The starting design was a nanobody against a cold shock domain-containing protein from Chloroflexota, and it sat with all three CDR loops on one face of the target.

Target sequence: MHEYRDRTSECQRCGIPFIWTAGEQRAAGGIEPTRRLCPACAQLLPAVSRERGLVKWYNLRRGYGFISRSTGEDLFFHRDALPADAGAIEPNLLLEYGIEHTAKGPQANQIRVLT

Starting nanobody: QVQLVESGGGSVQAGGSLRLSCAASGNTDSVYIMGWFRQGPGKEREGVASILTDDGKTYYTDSVKGRFTISQDNAKNTIYLQMNSLKPEDTAMYFCAGIDGYSNRPLKAEGYDYWGRGTQVTVSS

Predicted structure:
């Protein structure tokens, strides 16, 4: 069960206060970005690189799976990257996600299920 | 805690075959990848073969492709290494290993969390 509340934050680039809404927090899975930016400064960055791919398979018991990508190798994901309200995760489900690069390799993060 | 126990090592003449086994016990649910490593005299430990146990995808170092086959029996939490056409260069201590979680470098020892004590394979000319 995840409970989120609107939060006031300061932009780490320009200093202007802004609201990080409960809805935005929920869409990000409660994960704070390493750099908090107001909407205007976020638009000045290069577009956030998010991909869309299809679930290749998901092991429900162990809580991990892979995403088939149109470009590149299959991408690992763990259930911790899934939204709390994700339904059944089945092959060919369309996902949108970011990619986190770790010491053990790339993995999907901040996953959204697209209907 | 995960325990890995290798067996099946021994001595064989060049051209021969051996089959290694590695039984895993303990909390194995978080171990997604298991593999075989080897260390020859005066050499660093190197990856030989690995398997992602849920989908059976396998990985081999180039020097063993076509000669060695990794396989599994998930009902027994066991992986195997079938070694055919053995060469003296294959002489080494062979280790079973497992990763807690996933790594996209399944032949690199640095990503492995659990290790067996090893079984010796000796291939004479």
């Amino acid at each position: 069960m995840h409970e989120y509340r609107d939060r006031t934050s300061e932009c780490q680039r320009c200093g202007i206060p802004f609201i990080w809404t409960a809805g935005e927090q929920r869409a990000a899975g409660g994960i704070e970005p390493t750099r908090r930016l107001c909407p205007a400064c976020a638009q000045l960055l290069p577009a956030v690189s998010r991909e869309r791919g299809l679930v290749k398979w998901y092991n429900l018991r162990r809580g991990y799976g892979f995403i088939s990508r149109s470009t590149g190798e299959d991408l690992f994901f763990h259930r911790d990257a899934l939204p709390a309200d994700a339904g059944a995760i089945e092959p060919n489900l369309l996902l949108e996600y970011g990619i986190e690069h770790t010491a053990k390799g790339p993995q999907a993060n901040q996953i959204r299920v697209l209907t | 805690q995960v325990q890995l126990v290798e067996s099946g090592g021994g001595s064989v003449q060049a051209g021969g075959s051996l089959r290694l086994s590695c039984a895993a016990s303990g909390n194995t649910d978080s171990v997604y990848i298991m593999g075989w490593f080897r260390q020859g005299p005066g050499k660093e430990r190197e990856g030989v073969a690995s398997i992602l146990t849920d989908d059976g995808k396998t990985y081999y170092t180039d020097s063993v492709k076509g000669r060695f086959t990794i396989s599994q029996d998930n009902a027994k939490n066991t992986i195997y290494l079938q070694m055919n056409s053995l060469k003296p260069e294959d002489t080494a201590m062979y280790f079973c290993a497992g990763i807690d979680g996933y790594s996209n470098r399944p032949l690199k020892a640095e990503g492995y969390d659990y290790w067996g004590r090893g079984t010796q394979v000796t291939v004479s000319s």

Numbering runs sequentially along each chain, not by an antibody scheme. All structures and outcomes here were computed, and none was confirmed by experiment.

The target's strands presented an aromatic surface of Trp57, Tyr64, Phe66 and Phe76, flanked by loops carrying the basic residues Arg61, Arg62 and Lys104. CDR1 ran along the two arginines, CDR2 lay over Trp57, Tyr64 and Phe66, and CDR3 covered the phenylalanines and reached Lys104.

## L52T

For the L52T variant, predicted binding to the target deteriorated sharply. In CDR2, Leu52 had rested against the target's Phe66, and with threonine the complex could not be modelled reliably. A shorter, more polar side chain probably covered that ring poorly.

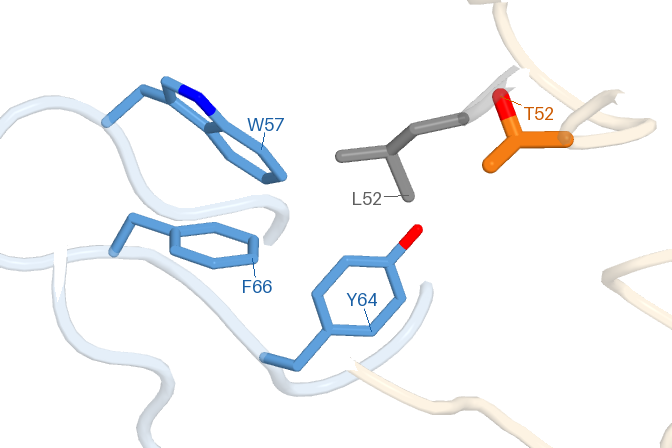
The L52T swap near the target's Trp57, Tyr64 and Phe66, with the old side chain gray, the new one orange and target residues blue. Here and below, any dashes link polar atoms that lie close in one sampled model; only those that persist from model to model count as bonds in the text.

## N104P

In the N104P variant, predicted recognition of the target was poorer. The backbone of Asn104, in CDR3, had hydrogen-bonded to the backbone of the target's Lys104. Proline touched the target's Gly105 but lost that bond, plausibly because it has no amide hydrogen and restricts the loop. The binder's Tyr32 also lost its hydrogen bond to the target's Arg62 backbone.

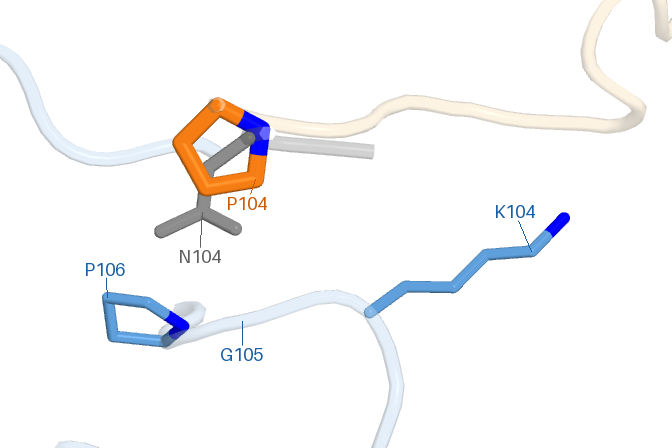
The N104P swap with the target's Lys104, Gly105 and Pro106.

## I99Y

The I99Y variant was expected to bind far less tightly than the best design so far. Ile99 in CDR3 had only grazed the target's Lys104, yet tyrosine left no dependable pose. So faint a contact does not explain the loss, though the larger ring may have disturbed the loop's shape.

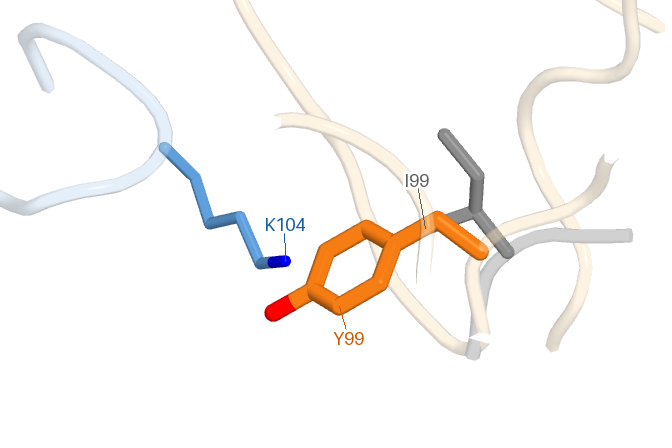
The I99Y swap beside the target's Lys104.

## D54I

With D54I, modelled binding fell steeply. Asp54 in CDR2 had nestled against the target's Trp57, Arg62 and Tyr64, hydrogen-bonding to Asn59 and Tyr64 and forming a salt bridge with Arg62. Isoleucine can make none of those polar bonds, which probably explains why no convincing complex emerged.

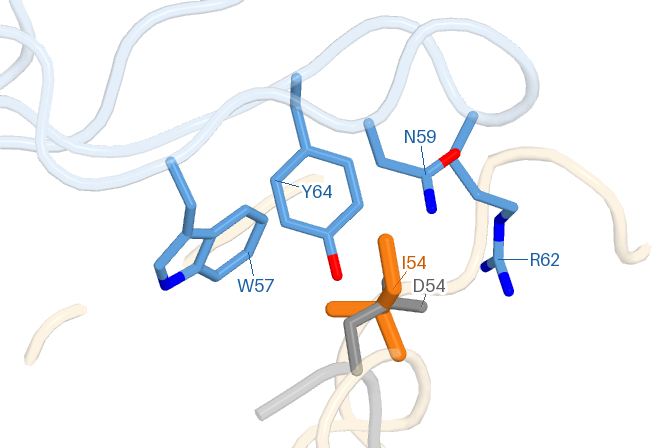
The D54I swap among the target's Trp57, Asn59, Arg62 and Tyr64.

## T28M

In the T28M variant, predicted recognition was essentially intact. Thr28 in CDR1 had bonded to the target's Arg62 through its backbone, and methionine did the same, suggesting that the side chain mattered little. The binder's Thr53 lost its hydrogen bond to Arg62 at no evident cost. The best design so far kept Thr28.

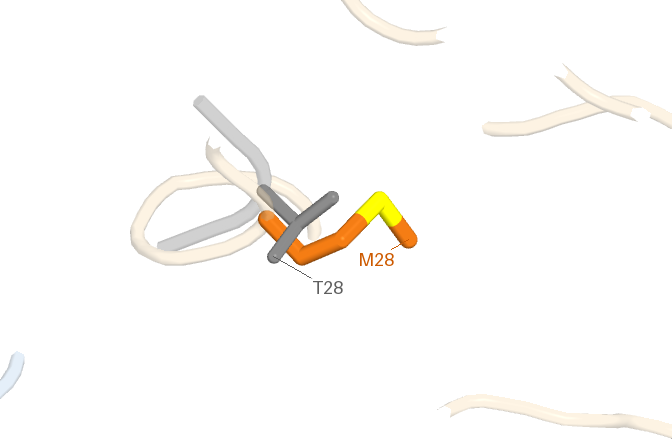
The T28M swap, with no target residue near enough to be drawn.

## Y32E

The Y32E variant was predicted to bind much more weakly than the best design so far. Tyr32 in CDR1 had lain against the target's Arg62, Tyr64 and Phe76 and hydrogen-bonded to the Arg62 backbone. With glutamate, the nanobody's placement became uncertain. A negative charge near the arginine apparently could not replace a broad ring against the aromatic surface.

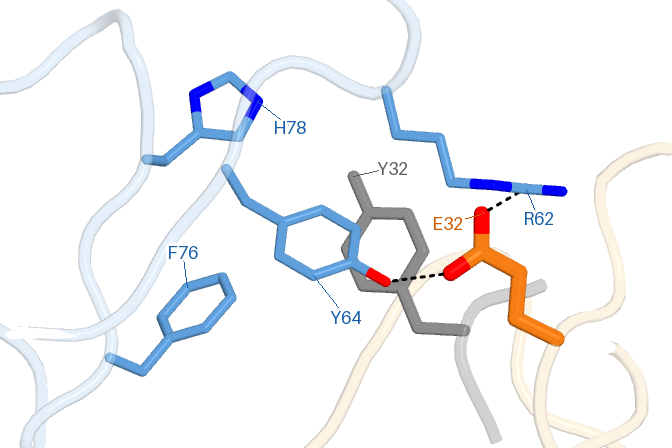
The Y32E swap with the target's Arg62, Tyr64, Phe76 and His78.

## D54R

For the D54R variant, computed binding deteriorated severely, and no reliable pose was found. The swap removed the carboxylate that had bonded to the target's Asn59, Tyr64 and Arg62, and introduced a long, positive side chain likely to repel that arginine. Together with D54I, this suggested a site suited to a small, negatively charged hydrogen-bond acceptor.

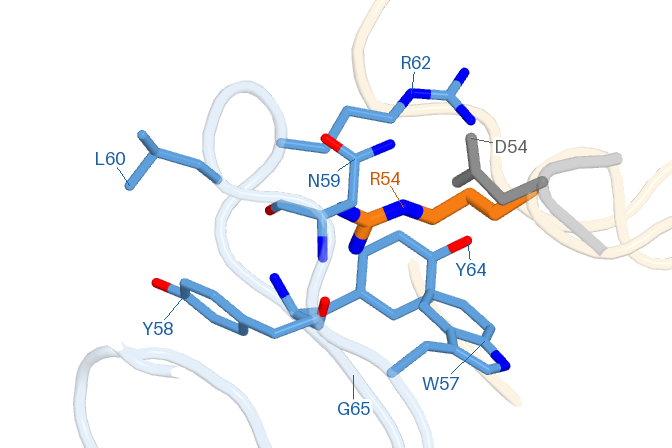
The D54R variant laid onto the earlier design's pose, with target residues including Trp57, Asn59, Arg62 and Tyr64.

## D100N

With D100N, modelled recognition of the target held about level. Asp100 in CDR3 had hydrogen-bonded to the target's Lys104 through its backbone, and asparagine preserved the bond. The charge here seemed dispensable, but removing it brought no advantage, so Asp100 stayed.

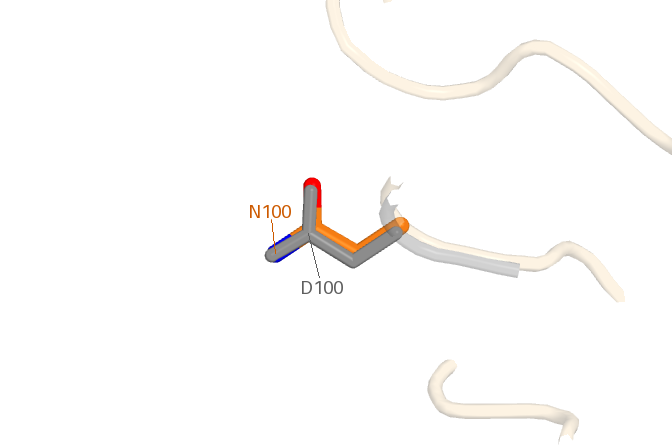
The D100N swap, with no target residue within drawing distance.

## Y32A

The Y32A variant was expected to hold the target far less tightly than the best design so far. Alanine removed the ring that had spanned the target's Arg62, Tyr64 and Phe76, and the model offered no trustworthy arrangement. Since alanine adds no charge, loss of the tyrosine itself was probably enough to account for Y32E too.

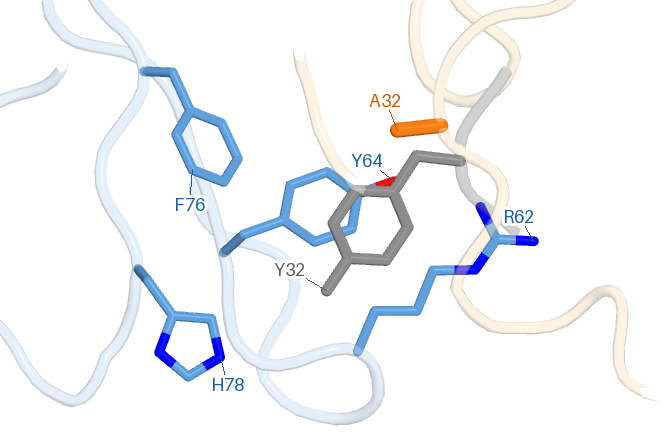
The Y32A swap facing the target's Arg62, Tyr64, Phe76 and His78.

## Y102V

For the Y102V variant, predicted binding dropped a long way. Tyr102 in CDR3 had pressed against the target's Phe66 and Phe76, whereas valine gave no settled pose. Although hydrophobic, valine was probably too short to reach across both rings.

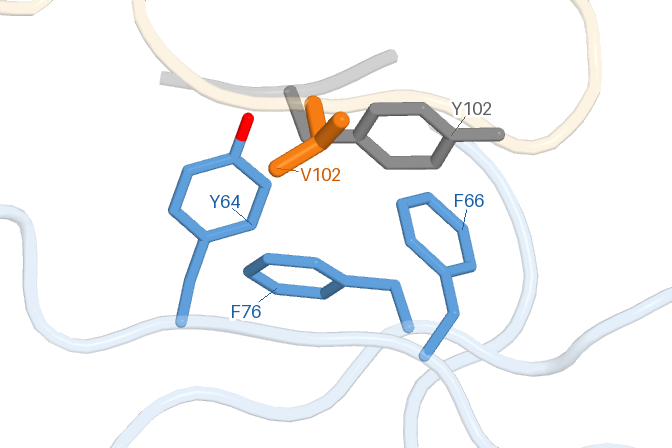
The Y102V swap with the target's Tyr64, Phe66 and Phe76.

## D29P

In the D29P variant, computed recognition was much poorer. Asp29 in CDR1 had formed a salt bridge with the target's Arg61 and a backbone hydrogen bond to Arg62. With proline, the complex could not be placed with confidence. The swap both removed a charge and constrained the backbone, and either could have been responsible.

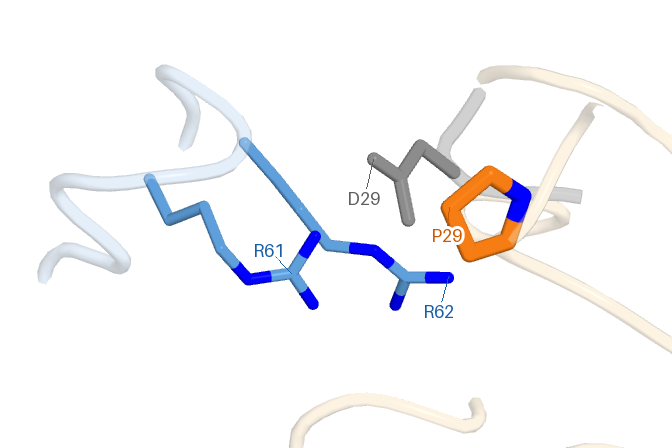
The D29P variant laid onto the earlier design's pose, beside the target's Arg61 and Arg62.

## Y102W

The Y102W variant was predicted to bind more tightly than the best design so far, and it took that design's place. Tryptophan lay against the target's Phe66 and Phe76 as tyrosine had, and the binder's Asn104 gained a contact with the target's Gly105. The larger ring system probably covered the phenylalanines more fully, consistent with the loss seen for the much smaller valine.

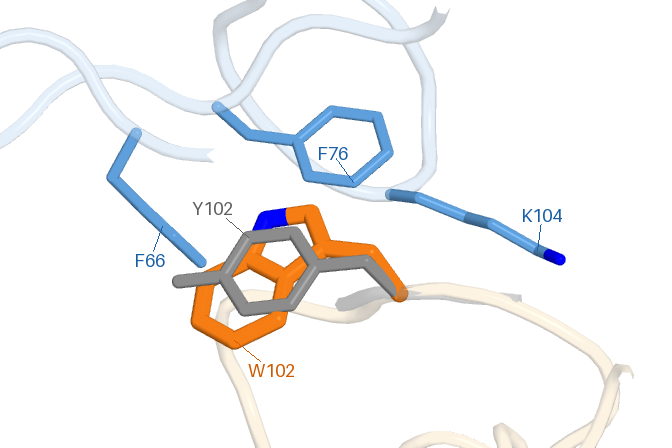
The Y102W swap with the target's Phe66, Phe76 and Lys104.

## S103T

For the S103T variant, built on Y102W, predicted binding was about unchanged. In that background, Ser103 in CDR3 had only brushed the target's Lys104. Threonine hydrogen-bonded to the lysine's backbone, while the binder's Trp102 and Asn104 both reached the target's Pro106. These extra contacts brought no clear gain, and the swap was not carried forward.

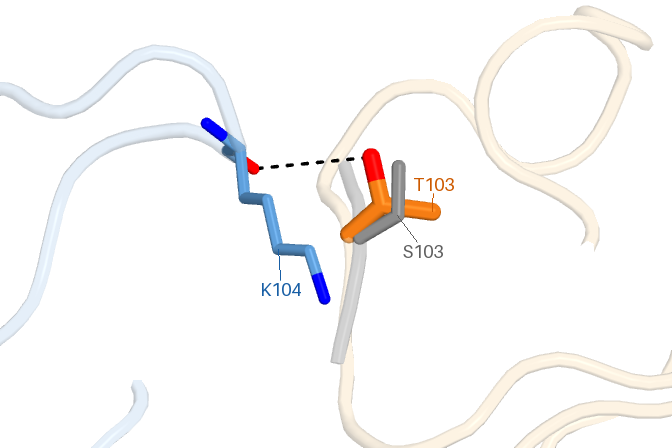
The S103T swap next to the target's Lys104.

## R105P

In the R105P variant, modelled recognition was poorer than with Y102W alone. Arg105 in CDR3 had hydrogen-bonded to the backbone of the target's Ala103, but proline made no lasting contact. Across the interface, the binder's Thr28, Val31 and Thr53 lost their hydrogen bonds to the target's Arg62, although Asp29 gained a salt bridge to it. Losing the arginine's bond or stiffening CDR3 may have shifted the whole nanobody.

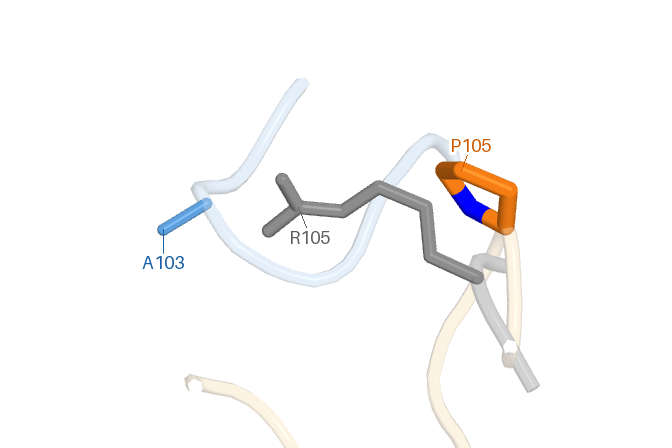
The R105P swap near the target's Ala103.

## Y32D

The Y32D variant was expected to bind far more weakly than the best design so far, which carried Y102W. Aspartate replaced the ring lying against the target's Arg62, Tyr64 and Phe76, and no credible pose remained. As with glutamate and alanine, the likely cause was the missing aromatic surface.

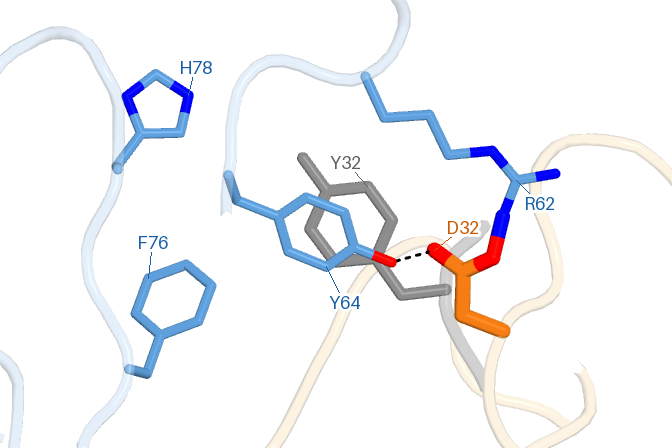
The Y32D swap with the target's Arg62, Tyr64, Phe76 and His78.

## N104D

For the N104D variant, predicted binding improved over Y102W alone, and the swap was kept. Like asparagine, aspartate made the backbone-to-backbone hydrogen bond with the target's Lys104, which proline had lost, and touched Gly105. The unchanged contacts do not explain the gain. A negative charge may have suited the nearby lysine, though no new salt bridge was seen.

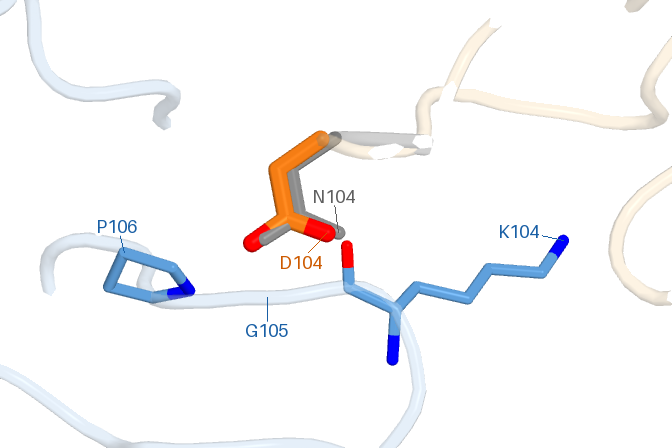
The N104D swap with the target's Lys104, Gly105 and Pro106.

## The final design

The best design overall carried Y102W and N104D. It was predicted to bind better than the starting nanobody, and its interface was modelled with confidence.

Final sequence: QVQLVESGGGSVQAGGSLRLSCAASGNTDSVYIMGWFRQGPGKEREGVASILTDDGKTYYTDSVKGRFTISQDNAKNTIYLQMNSLKPEDTAMYFCAGIDGWSDRPLKAEGYDYWGRGTQVTVSS

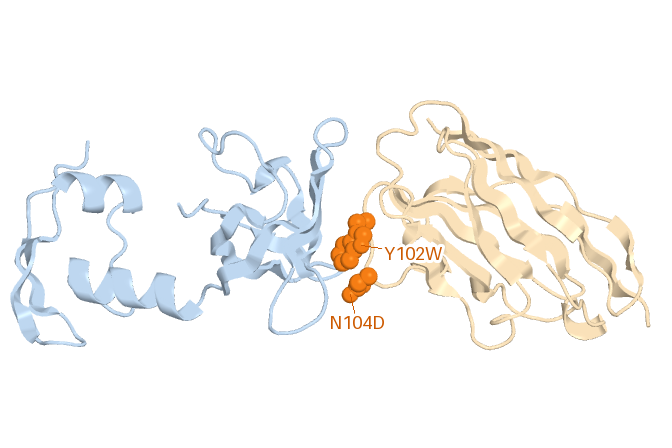
The whole final complex, with the target pale blue, the binder pale orange and the side chains changed by Y102W and N104D as orange spheres.

## What the target wants

The predictions favored broad, nonpolar cover for the target's aromatic surface. On the binder, that meant tyrosine at 32 against the target's Arg62, Tyr64 and Phe76, leucine at 52 on Phe66, and a large aromatic at 102 across Phe66 and Phe76, with tryptophan preferred to tyrosine.

Around that surface, they favored acidic binder residues near the target's basic loops: Asp54 for the pocket bounded by Asn59, Arg62 and Tyr64, Asp29 beside Arg61, and Asp104 with its backbone paired to that of Lys104. The binder's Asp55 and Asp113 also contacted the target's Trp57 and Lys104, respectively, but were never varied. Binder positions 28, 100 and 103 each tolerated the one swap tried.

The predictions argued against small or acidic residues at binder position 32, threonine at 52, valine at 102, a hydrophobic or positive residue at 54, tyrosine at 99, and proline at 29, 104 or 105.